# Designing a minibinder for an RNA pyrophosphohydrolase

The target is an RNA pyrophosphohydrolase from Eubacteriales, possibly a single domain of it: MKKQTKFYNSPNAPKPNRPIHMGAVGIIRKNEKVLLERRTDSERWAFIGGGLKMEESLEECVQREIREETGLVVEDLKLLDVFSYPYRIAAYPDGNIVRIITAAYEVFVKDFKELKCSEESRELRFWSMSELSGLNIAETHQDILRFILEHSNG

The starting binder has 65 residues: MSRRSDFFDFFSGDPDRADEHNRQAYRILIELASQGNENAAQVVRAALQRGDPDAADALREFLEQ

This is the structural model for those sequences.
């Protein structure tokens, strides 16, 4: 497969031709490390999450995505922030160009017994904070990573 | 991975419904703004300033609750 969605997080992004699409990600910690996934269609790492479906809340979205991608069951959620920079853009192979607004949640799971990689992920891995700063992260998640790194000193 | 999901990352769940997400997005952003999220408030404010009818409708719905 050679056509891929192109992501931007800078003023050189193309202009959207479609309405805003919302998504949600979950920050899942274990022993001071953060769980990330490497999707089967990418060499980049990303926070667990995805796009909002119609008729679901942001909380339902992040819970669904975490269950689907990791098998983990969310016990509690706390909104960290909304990432809404105007040039967070996804340009799809079909010509749709969409502004992406993402809500990031701190996620609390009951335990990690059910952890397993989904069909859509190559790999799940916990990364330490020092490792995260050098990691090849998806473009639309770089601002979320920066937020996490800046607020981890609290 | 098959190629239908490969064209979109985990943020692009259903691209065929992208135009429906605008109204959903403003409802959510208005709720978050009402809870104090400044980034959400800024998005809603900018949309209202440019006359976005979906943002205006979502705000009206929120205020009528």
């Amino acid at each position: 497969m050679k056509k891929q969605t192109k992501f931007y997080n800078s003023p050189n992004a193309p202009k959207p031709n479609r309405p805003i699409h919302m998504g949600a990600v979950g920050i899942i910690r274990k022993n001071e490390k953060v769980l990330l996934e490497r999707r089967t269609d990418s060499e980049r790492w990303a926070f667990i999450g995805g796009g909002l479906k119609m008729e679901e809340s942001l909380e339902e979205c992040v819970q669904r995505e975490i269950r689907e991608e990791t098998g983990l069951v969310v016990e509690d959620l706390k909104l960290l922030d909304v990432f809404s920079y105007p040039y967070r853009i996804a340009a799809y192979p079909d010509g749709n160009i969409v502004r992406i607004i993402t809500a990031a949640y701190e996620v609390f799971v009951k335990d990690f017994k059910e952890l397993k990689c989904s069909e859509e992920s190559r790999e799940l891995r916990f990364w330490s904070m020092s490792e995260l700063s050098g990691l090849n992260i998806a473009e639309t998640h770089q601002d979320i990573l920066r937020f996490i790194l800046e607020h981890s000193n609290g | 991975m098959s190629r239908r999901s490969d064209f979109f990352d985990f943020f692009s769940g259903d691209p065929d419904r992208a135009d429906e997400h605008n109204r959903q997005a403003y409802r959510i952003l208005i709720e978050l703004a009402s809870q104090g999220n400044e980034n959400a408030a800024q998005v809603v404010r900018a949309a209202l300033q440019r006359g976005d009818p979906d943002a205006a409708d979502a705000l009206r719905e929120f205020l009528e609750q």

Every structure and binding outcome here comes from computation, not from measurement.

The binder's helix 2 initially lies across a largely nonpolar surface formed by target P19, I20, M22, L52, M54, L58 and I101. At one end, binder N37 and N39 hydrogen-bond to target D81. At the other, helix 1 reaches target T5 and I100. Each design below makes replacements in the best binder so far, called the working design. Replacements always refer to the binder.

## Helix 1 and the adjoining face of helix 2

Design 1 makes D6K and F11N in helix 1. Binder D6 has no stable contact, while F11 rests on target I100. What is the predicted net effect on binding?

Result: A net loss. The binder shifts, N11 only grazes target R18, and K6 lies against target R39. Repulsion between these positive side chains may contribute. The starting binder remains the working design.

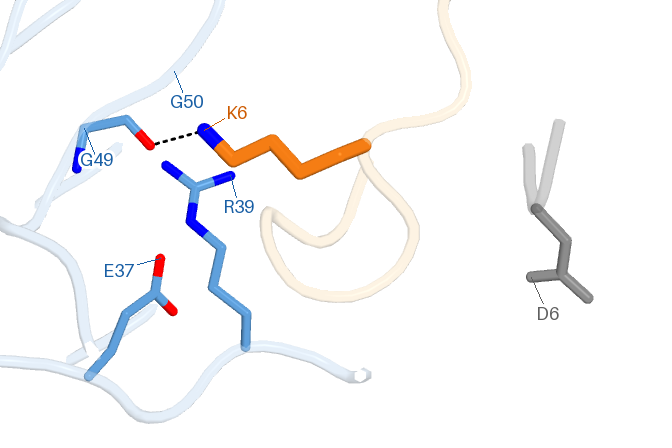
D6K near target E37, R39, G49 and G50, with the old side chain gray, the new one orange and target residues blue. Only one of the repeated predictions is pictured each time, with dashes for its possible hydrogen bonds; some don't hold up in repeat predictions, and the text doesn't count them.

Design 2 makes F7V, at a helix 1 position with no lasting contact, and F11M, at the contact with target I100. Which is predicted to bind more tightly, this variant or the working design?

Result: Neither; they look equivalent. In a shifted pose, V7 meets target H21 and Y92, perhaps offsetting lost packing by binder F11, H21 and I28. Neither replacement is kept.

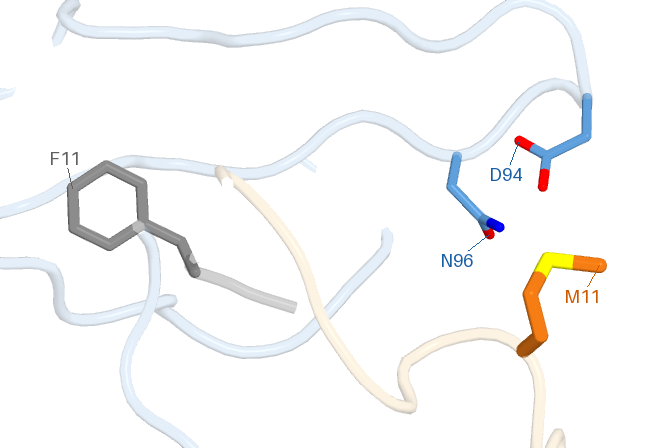
F11M with target D94 and N96.

Design 3 combines F8L and A25K. Binder F8 makes a backbone hydrogen bond to target T5, and A25 in helix 2 sits against target I20 and M22. Would predicted binding get stronger?

Result: No, it would weaken sharply, and the pair is dropped. No reliable bound pose emerges. A long, charged lysine plausibly fits badly in alanine's nonpolar niche, though this design cannot separate the replacements.

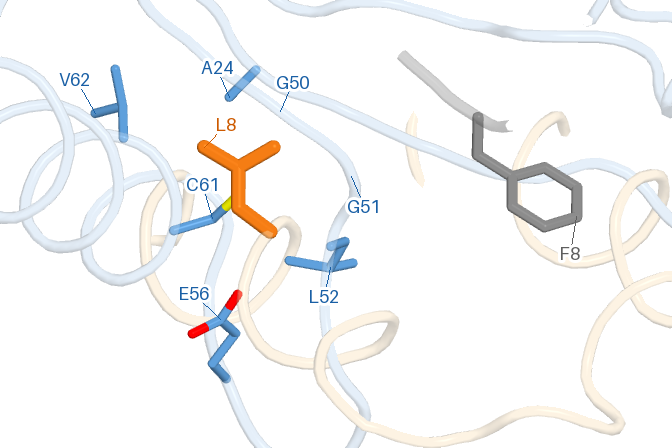
F8L in an overlay with target residues including G50, G51, L52 and E56.

Design 4 makes F11Y and R17M. Binder F11 contacts target I100, and R17 in helix 2 only brushes target M54. Is predicted binding better, worse or the same?

Result: About the same, so the working design stands. The pose shifts and Y11 finds target Y92, apparently trading one packing partner for another. M17 stays as peripheral as the arginine.

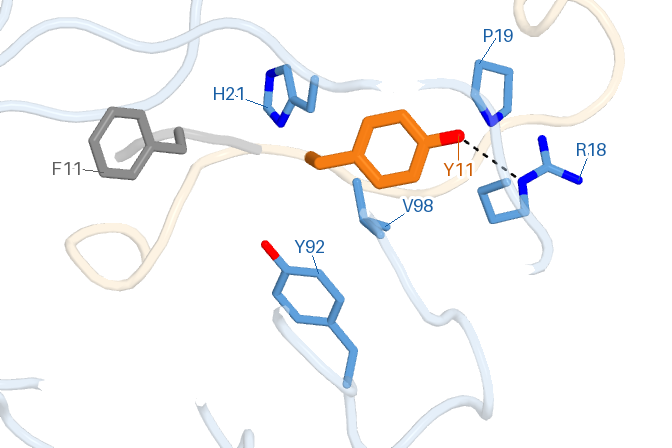
F11Y with target R18, P19, H21, Y92 and V98.

Design 5 makes F8L, D9P, F10I and E20D. Binder F8 bonds to target T5, D9 has no steady partner, F10 skims target G50, G51 and E65, and E20 lies on target M54. Is this a predicted upgrade or downgrade?

Result: Neither; a sideways move, and it is not kept. Helix 1 resettles, with P9 on target Y92 and F11 on target R18 and P19. Because F8L is tolerated here, A25K becomes the likelier cause of design 3's loss.

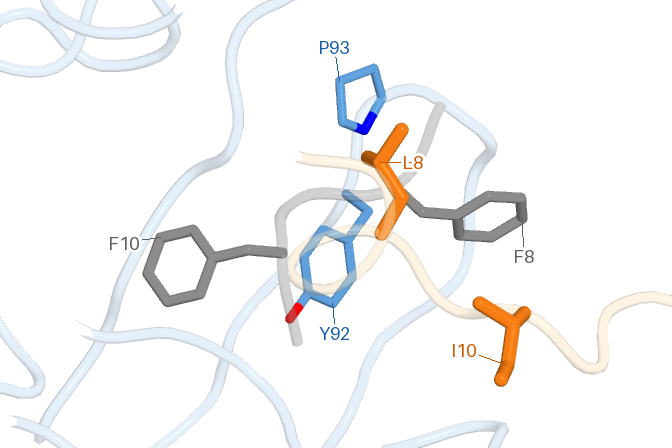
F10I and F8L with target Y92 and P93.

## Contacts along the three helices

Design 6 pairs S5H with N22L. Binder S5 in helix 1 hardly reaches target D41, while N22 in helix 2 leans on target P19. What is the expected net effect on binding?

Result: A large net loss, and both are discarded. The complex cannot be modelled with confidence. Leucine's branched side chain may crowd the proline, but the histidine could also be responsible.

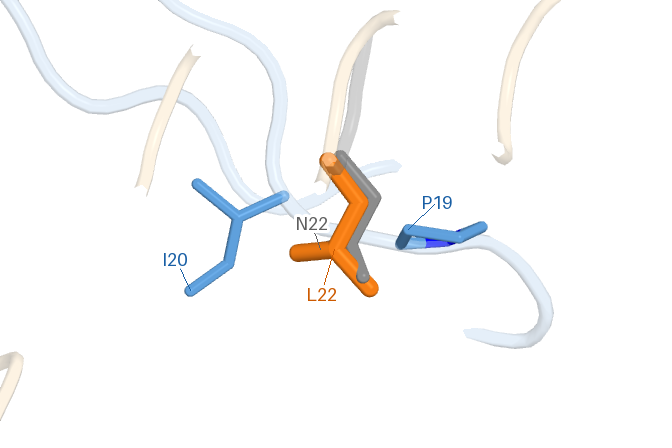
N22L with target P19 and I20.

Design 7 makes F8Q, R17A, N39L and V43M. Binder F8 bonds to target T5, and R17 grazes target M54. In helix 3, N39 hydrogen-bonds to target D81 and the V82 backbone, and V43 touches target I101. Which is predicted to bind more tightly, this variant or the working design?

Result: The working design, by a wide margin, so it stays. The variant has no dependable pose. Leucine cannot supply N39's side-chain hydrogen bonds and methionine needs more room than valine, but no single cause is established.

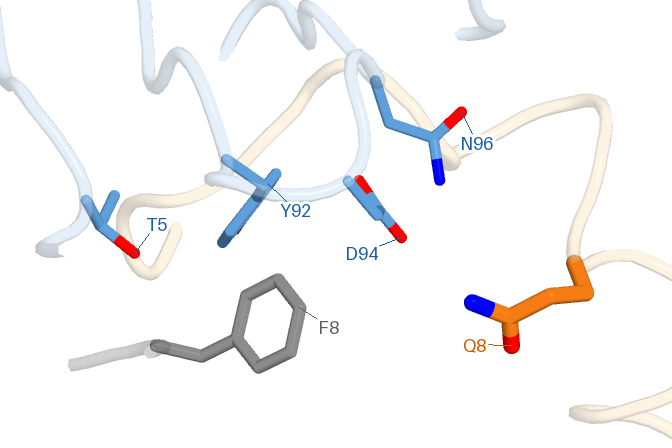
F8Q in an overlay with target T5, Y92, D94 and N96.

Design 8 makes D6E, where the binder lacks a stable contact, and F11E, at the contact with target I100. Would modelled binding get stronger?

Result: No, it would stay about the same, and neither is kept. The pose shifts, E6 reaches target R39, and E11 has no steady partner. Phenylalanine at 11 thus seems dispensable here, pointing to K6 as the likelier problem in design 1.

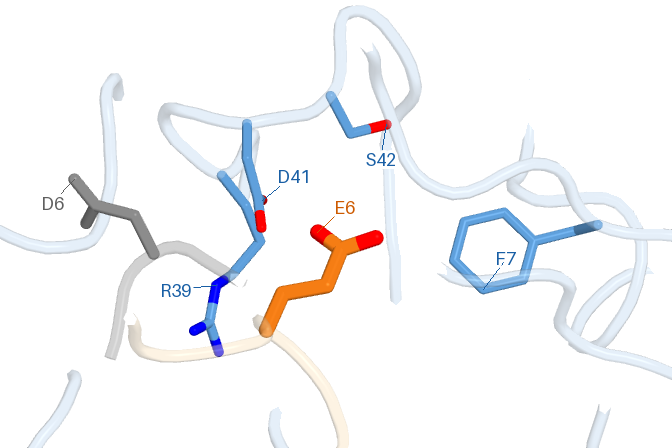
D6E with target F7, R39, D41 and S42.

Design 9 makes F11Y, S12G, G13D and N39K. Binder F11 contacts target I100, S12 brushes target Y92, loop residue G13 has no stable partner, and N39 bonds to target D81 and V82. Is expected binding better, worse or the same?

Result: Much the same, leaving the working design unchanged. In a shifted pose, Y11 meets target H21 and K39 forms a salt bridge with target D81. That bridge may compensate for the hydrogen bonds lost by binder N37 and N39.

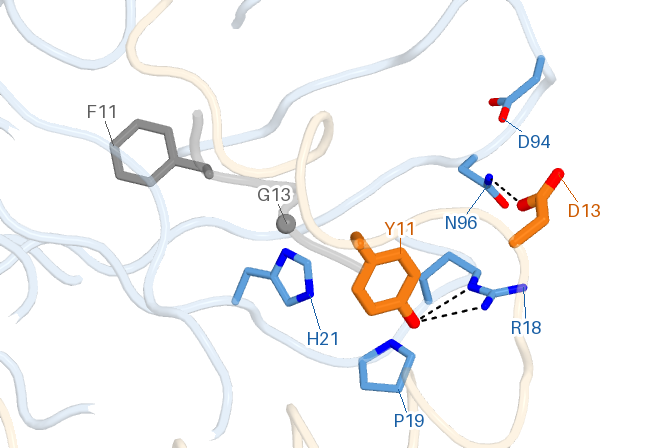
F11Y and G13D with target R18, P19, H21, D94 and N96.

Design 10 makes F7S and L29A. Binder F7 has no lasting contact, while L29 in helix 2 fits against target M22 and I101. Is this an upgrade or a downgrade in predicted binding?

Result: A steep downgrade, so it is set aside. No trustworthy pose is found. Shortening L29 probably removes central hydrophobic packing, although F7S is not tested alone.

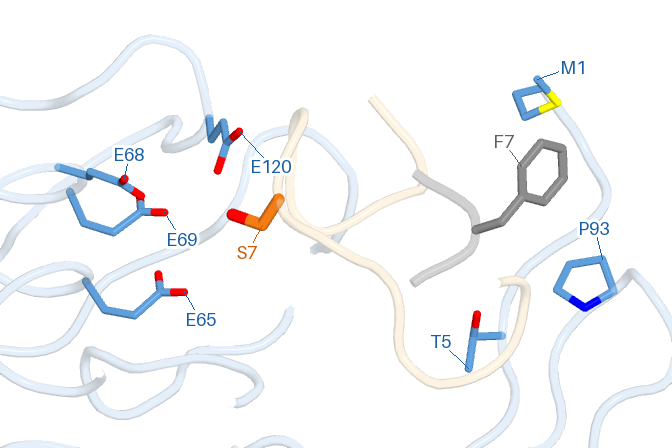
F7S in an overlay with target residues including E65, E68, E69 and P93.

## The two ends of the interface

Design 11 makes F10Q and N39S. Binder F10 skims target G50, G51 and E65, and N39 bonds to target D81 and V82. What is the computed net effect on binding?

Result: Essentially none, and the pair is not kept. The binder shifts and Q10 hydrogen-bonds to the target L52 backbone. S39 loses target D81 but retains the V82 backbone bond, suggesting that a smaller polar residue can serve here.

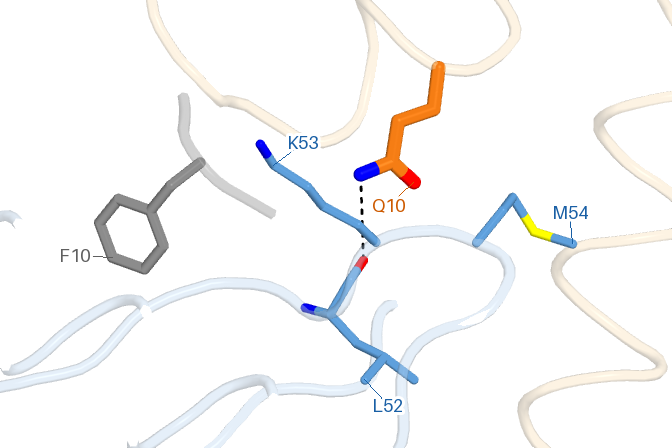
F10Q with target L52, K53 and M54.

Design 12 makes S2I and A25S. Binder S2, in the N-terminal loop, has no steady contact, and A25 sits against target I20 and M22. Which is predicted to bind more tightly, this variant or the working design?

Result: The variant, which becomes the working design. The pose shifts, I2 packs against target H21, G51 and I100, and binder R3 forms salt bridges with target E65 and E69. Binder F11 leaves target I100, while the small S25 keeps alanine's partners. An anchored N-terminus may explain the gain, though neither replacement is isolated.

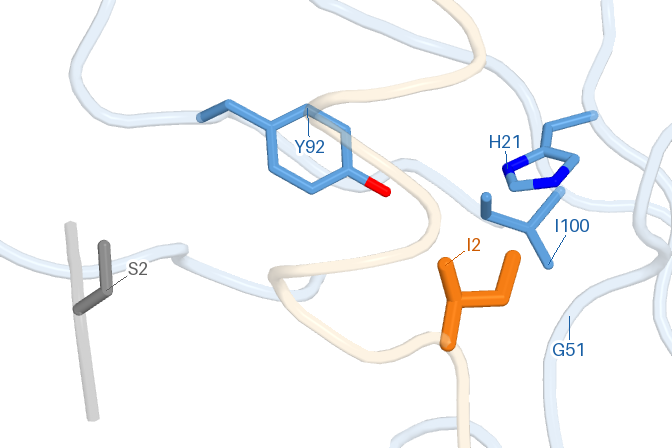
S2I with target H21, G51, Y92 and I100.

Design 13 makes Y26W and N37D. Binder Y26 in helix 2 rests on target I20. N37, in the loop before helix 3, hydrogen-bonds to target D81 and touches V82. Would predicted binding get stronger?

Result: No, it would weaken greatly, and both are dropped. No convincing pose remains. Aspartate would likely turn the hydrogen bond into repulsion between acids, and the larger tryptophan may add crowding.

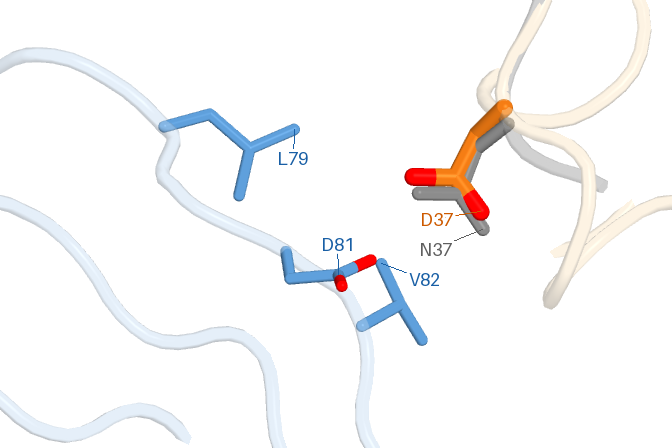
N37D with target L79, D81 and V82.

Design 14 makes M1I and V43A. Binder M1 touches target A46, and V43 touches target I101. Is modelled binding better, worse or the same?

Result: About the same, so the working design stands. I1 packs against target F7 and R39 and pairs its backbone with target G49. This may balance A43's weaker contact and the lost bridge from binder R3 to target E65.

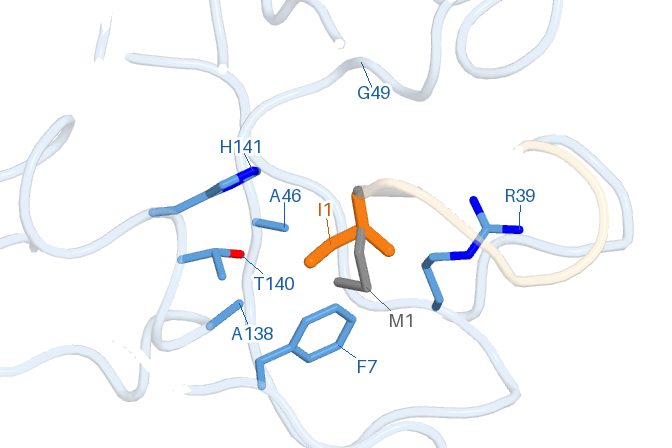
M1I with target residues including F7, R39, A46 and G49.

Design 15 makes E20V and N37Y. Binder E20 lies on target M54, and N37 bonds to target D81. Is this an expected upgrade or downgrade for binding?

Result: A large downgrade, and it is discarded. V20 only grazes target M54. Y37 bonds to the target L79 backbone and touches D81 without hydrogen-bonding to it. Together with design 13, this suggests that asparagine suits position 37, though valine's low helix propensity could also matter.

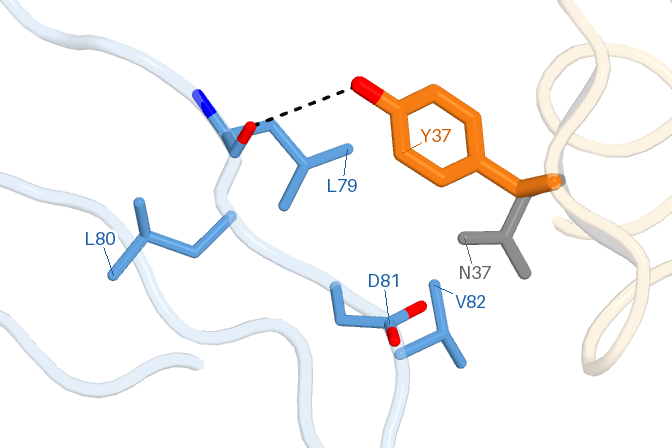
N37Y with target L79, L80, D81 and V82.

## The N-terminus and helices 1 and 2

Design 16 makes I2T and E20A. Binder I2 contacts target H21, G51 and I100, and E20 contacts target M54. What is the predicted net effect on binding?

Result: No clear effect, and neither is kept. A20 still meets target M54, but the pose shifts, T2 only brushes target E68, and binder R3 loses its salt bridges. The contacts do not explain this tolerance, which cautions against crediting I2 alone for design 12.

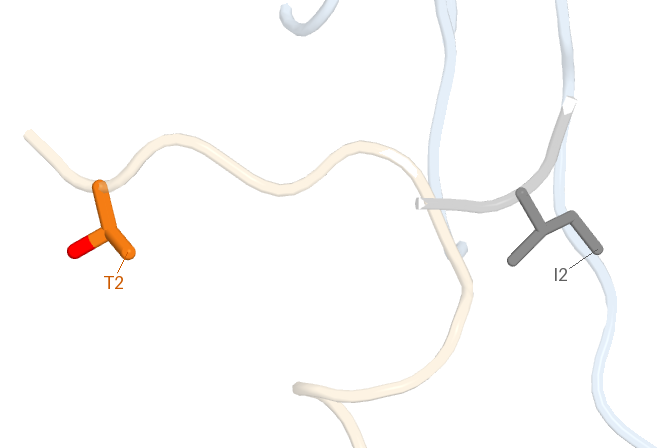
I2T, with no target residue close enough to be drawn.

Design 17 makes R4Q, F7V, A18Q and I28A. In helix 1, binder R4 has no stable contact and F7 lies on target Y92 and N96. In helix 2, A18 grazes target P19 and I28 meets target M22 and L58. Which is expected to bind more tightly, this variant or the working design?

Result: The variant, and all four replacements are carried forward. Q4 packs along target Y92, P93 and D94, V7 keeps phenylalanine's partners, Q18 brushes target R18, and A28 retains target L58. Binder I2 adds a backbone hydrogen bond to target Y92, and M1 reaches target A138. The N-terminus may be seating more closely, but the credit belongs to the set.

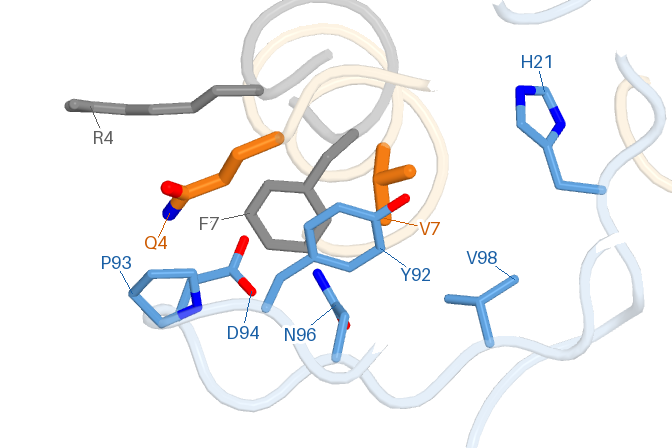
F7V and R4Q with target H21, Y92, P93, D94, N96 and V98.

Design 18 makes M1F, Q4I, D6N and E20T. Binder M1 nestles among target F7, A46, A138 and H141, with a backbone bond to G49. Binder Q4 lies along target Y92 to D94, D6 is near the like-charged target E65, and E20 touches target M54. Would computed binding get stronger?

Result: No, it would weaken, so the working design stays. The pose shifts, F1 moves to target T40, I4 moves to target R39, and binder I2 loses packing. Displacing the N-terminus probably outweighs any relief from neutralizing D6.

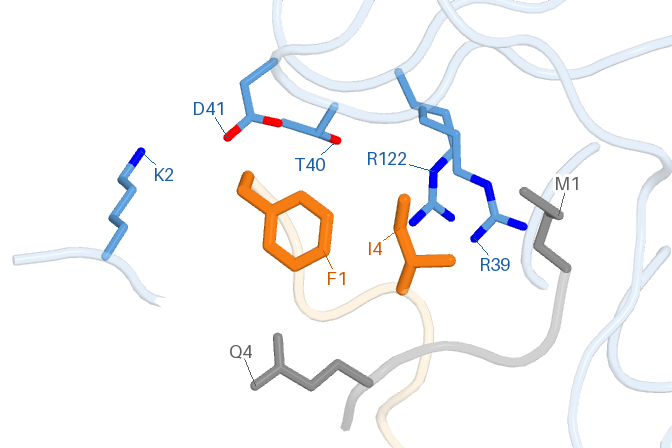
M1F and Q4I with target K2, R39, T40, D41 and R122.

Design 19 makes Q4K, F11M, N22A and Q24D. Binder Q4 contacts target Y92 to D94, F11 contacts target R18, P19 and V98, and N22 contacts target P19. Binder Q24 packs against target L52 and M54 and hydrogen-bonds to the K53 and E56 backbone. Is predicted binding better, worse or the same?

Result: Worse, and the set is dropped. In a shifted pose, A22 keeps target P19, but D24 retains only target M54, probably being too short for the backbone bonds. K4 leaves the target Y92 region and binder M1 loses much of its hold, which may also contribute.

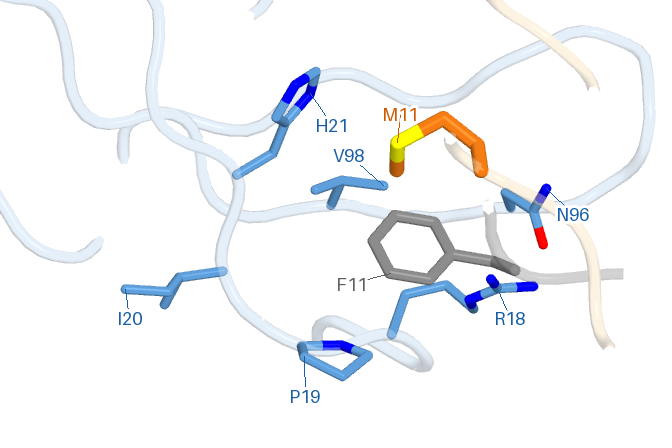
F11M with target R18, P19, I20, H21, N96 and V98.

## The interface as a whole

The best predicted binder is design 17, which carries S2I, R4Q, F7V, A18Q, A25S and I28A and has a confidently modelled interface: MIRQSDVFDFFSGDPDRQDEHNRQSYRALIELASQGNENAAQVVRAALQRGDPDAADALREFLEQ

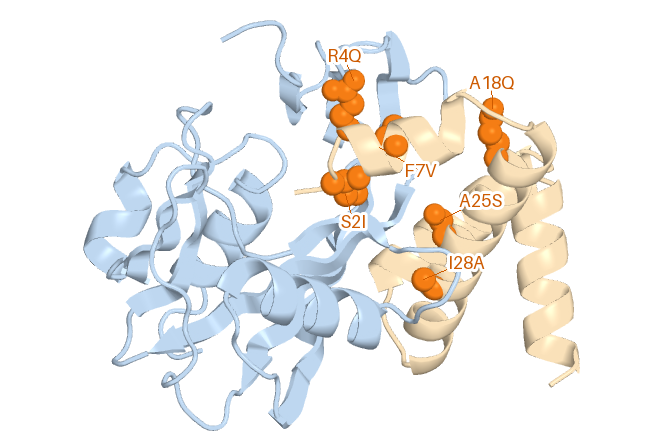
The final complex, with the target pale blue, the binder pale orange and side chains that differ from the start as orange spheres.

Because replacements come in groups, preferences at single positions are inferences. In helix 2, the predictions favor a small residue at 25 against target I20, leucine at 29 against target M22 and I101, and glutamine at 24 to reach the target backbone. Binder N22 and Y26 line target P19 and I20, and designs that enlarge them fare badly. Near target D81 and V82, the predictions favor binder N37 and a hydrogen-bond donor at 39, where asparagine, serine and lysine are all tolerated.

At the N-terminus, the favored arrangement has nonaromatic hydrophobic residues at binder positions 1 and 2, R3 facing target E65 and E69, and Q4 and V7 beside target Y92. Binder position 11 accepts varied side chains in the starting design. The predictions argue against lysine at binder position 6 near target R39, a long charged residue at 25, shortening Q24 or L29, and an acid or a bulky ring at 37.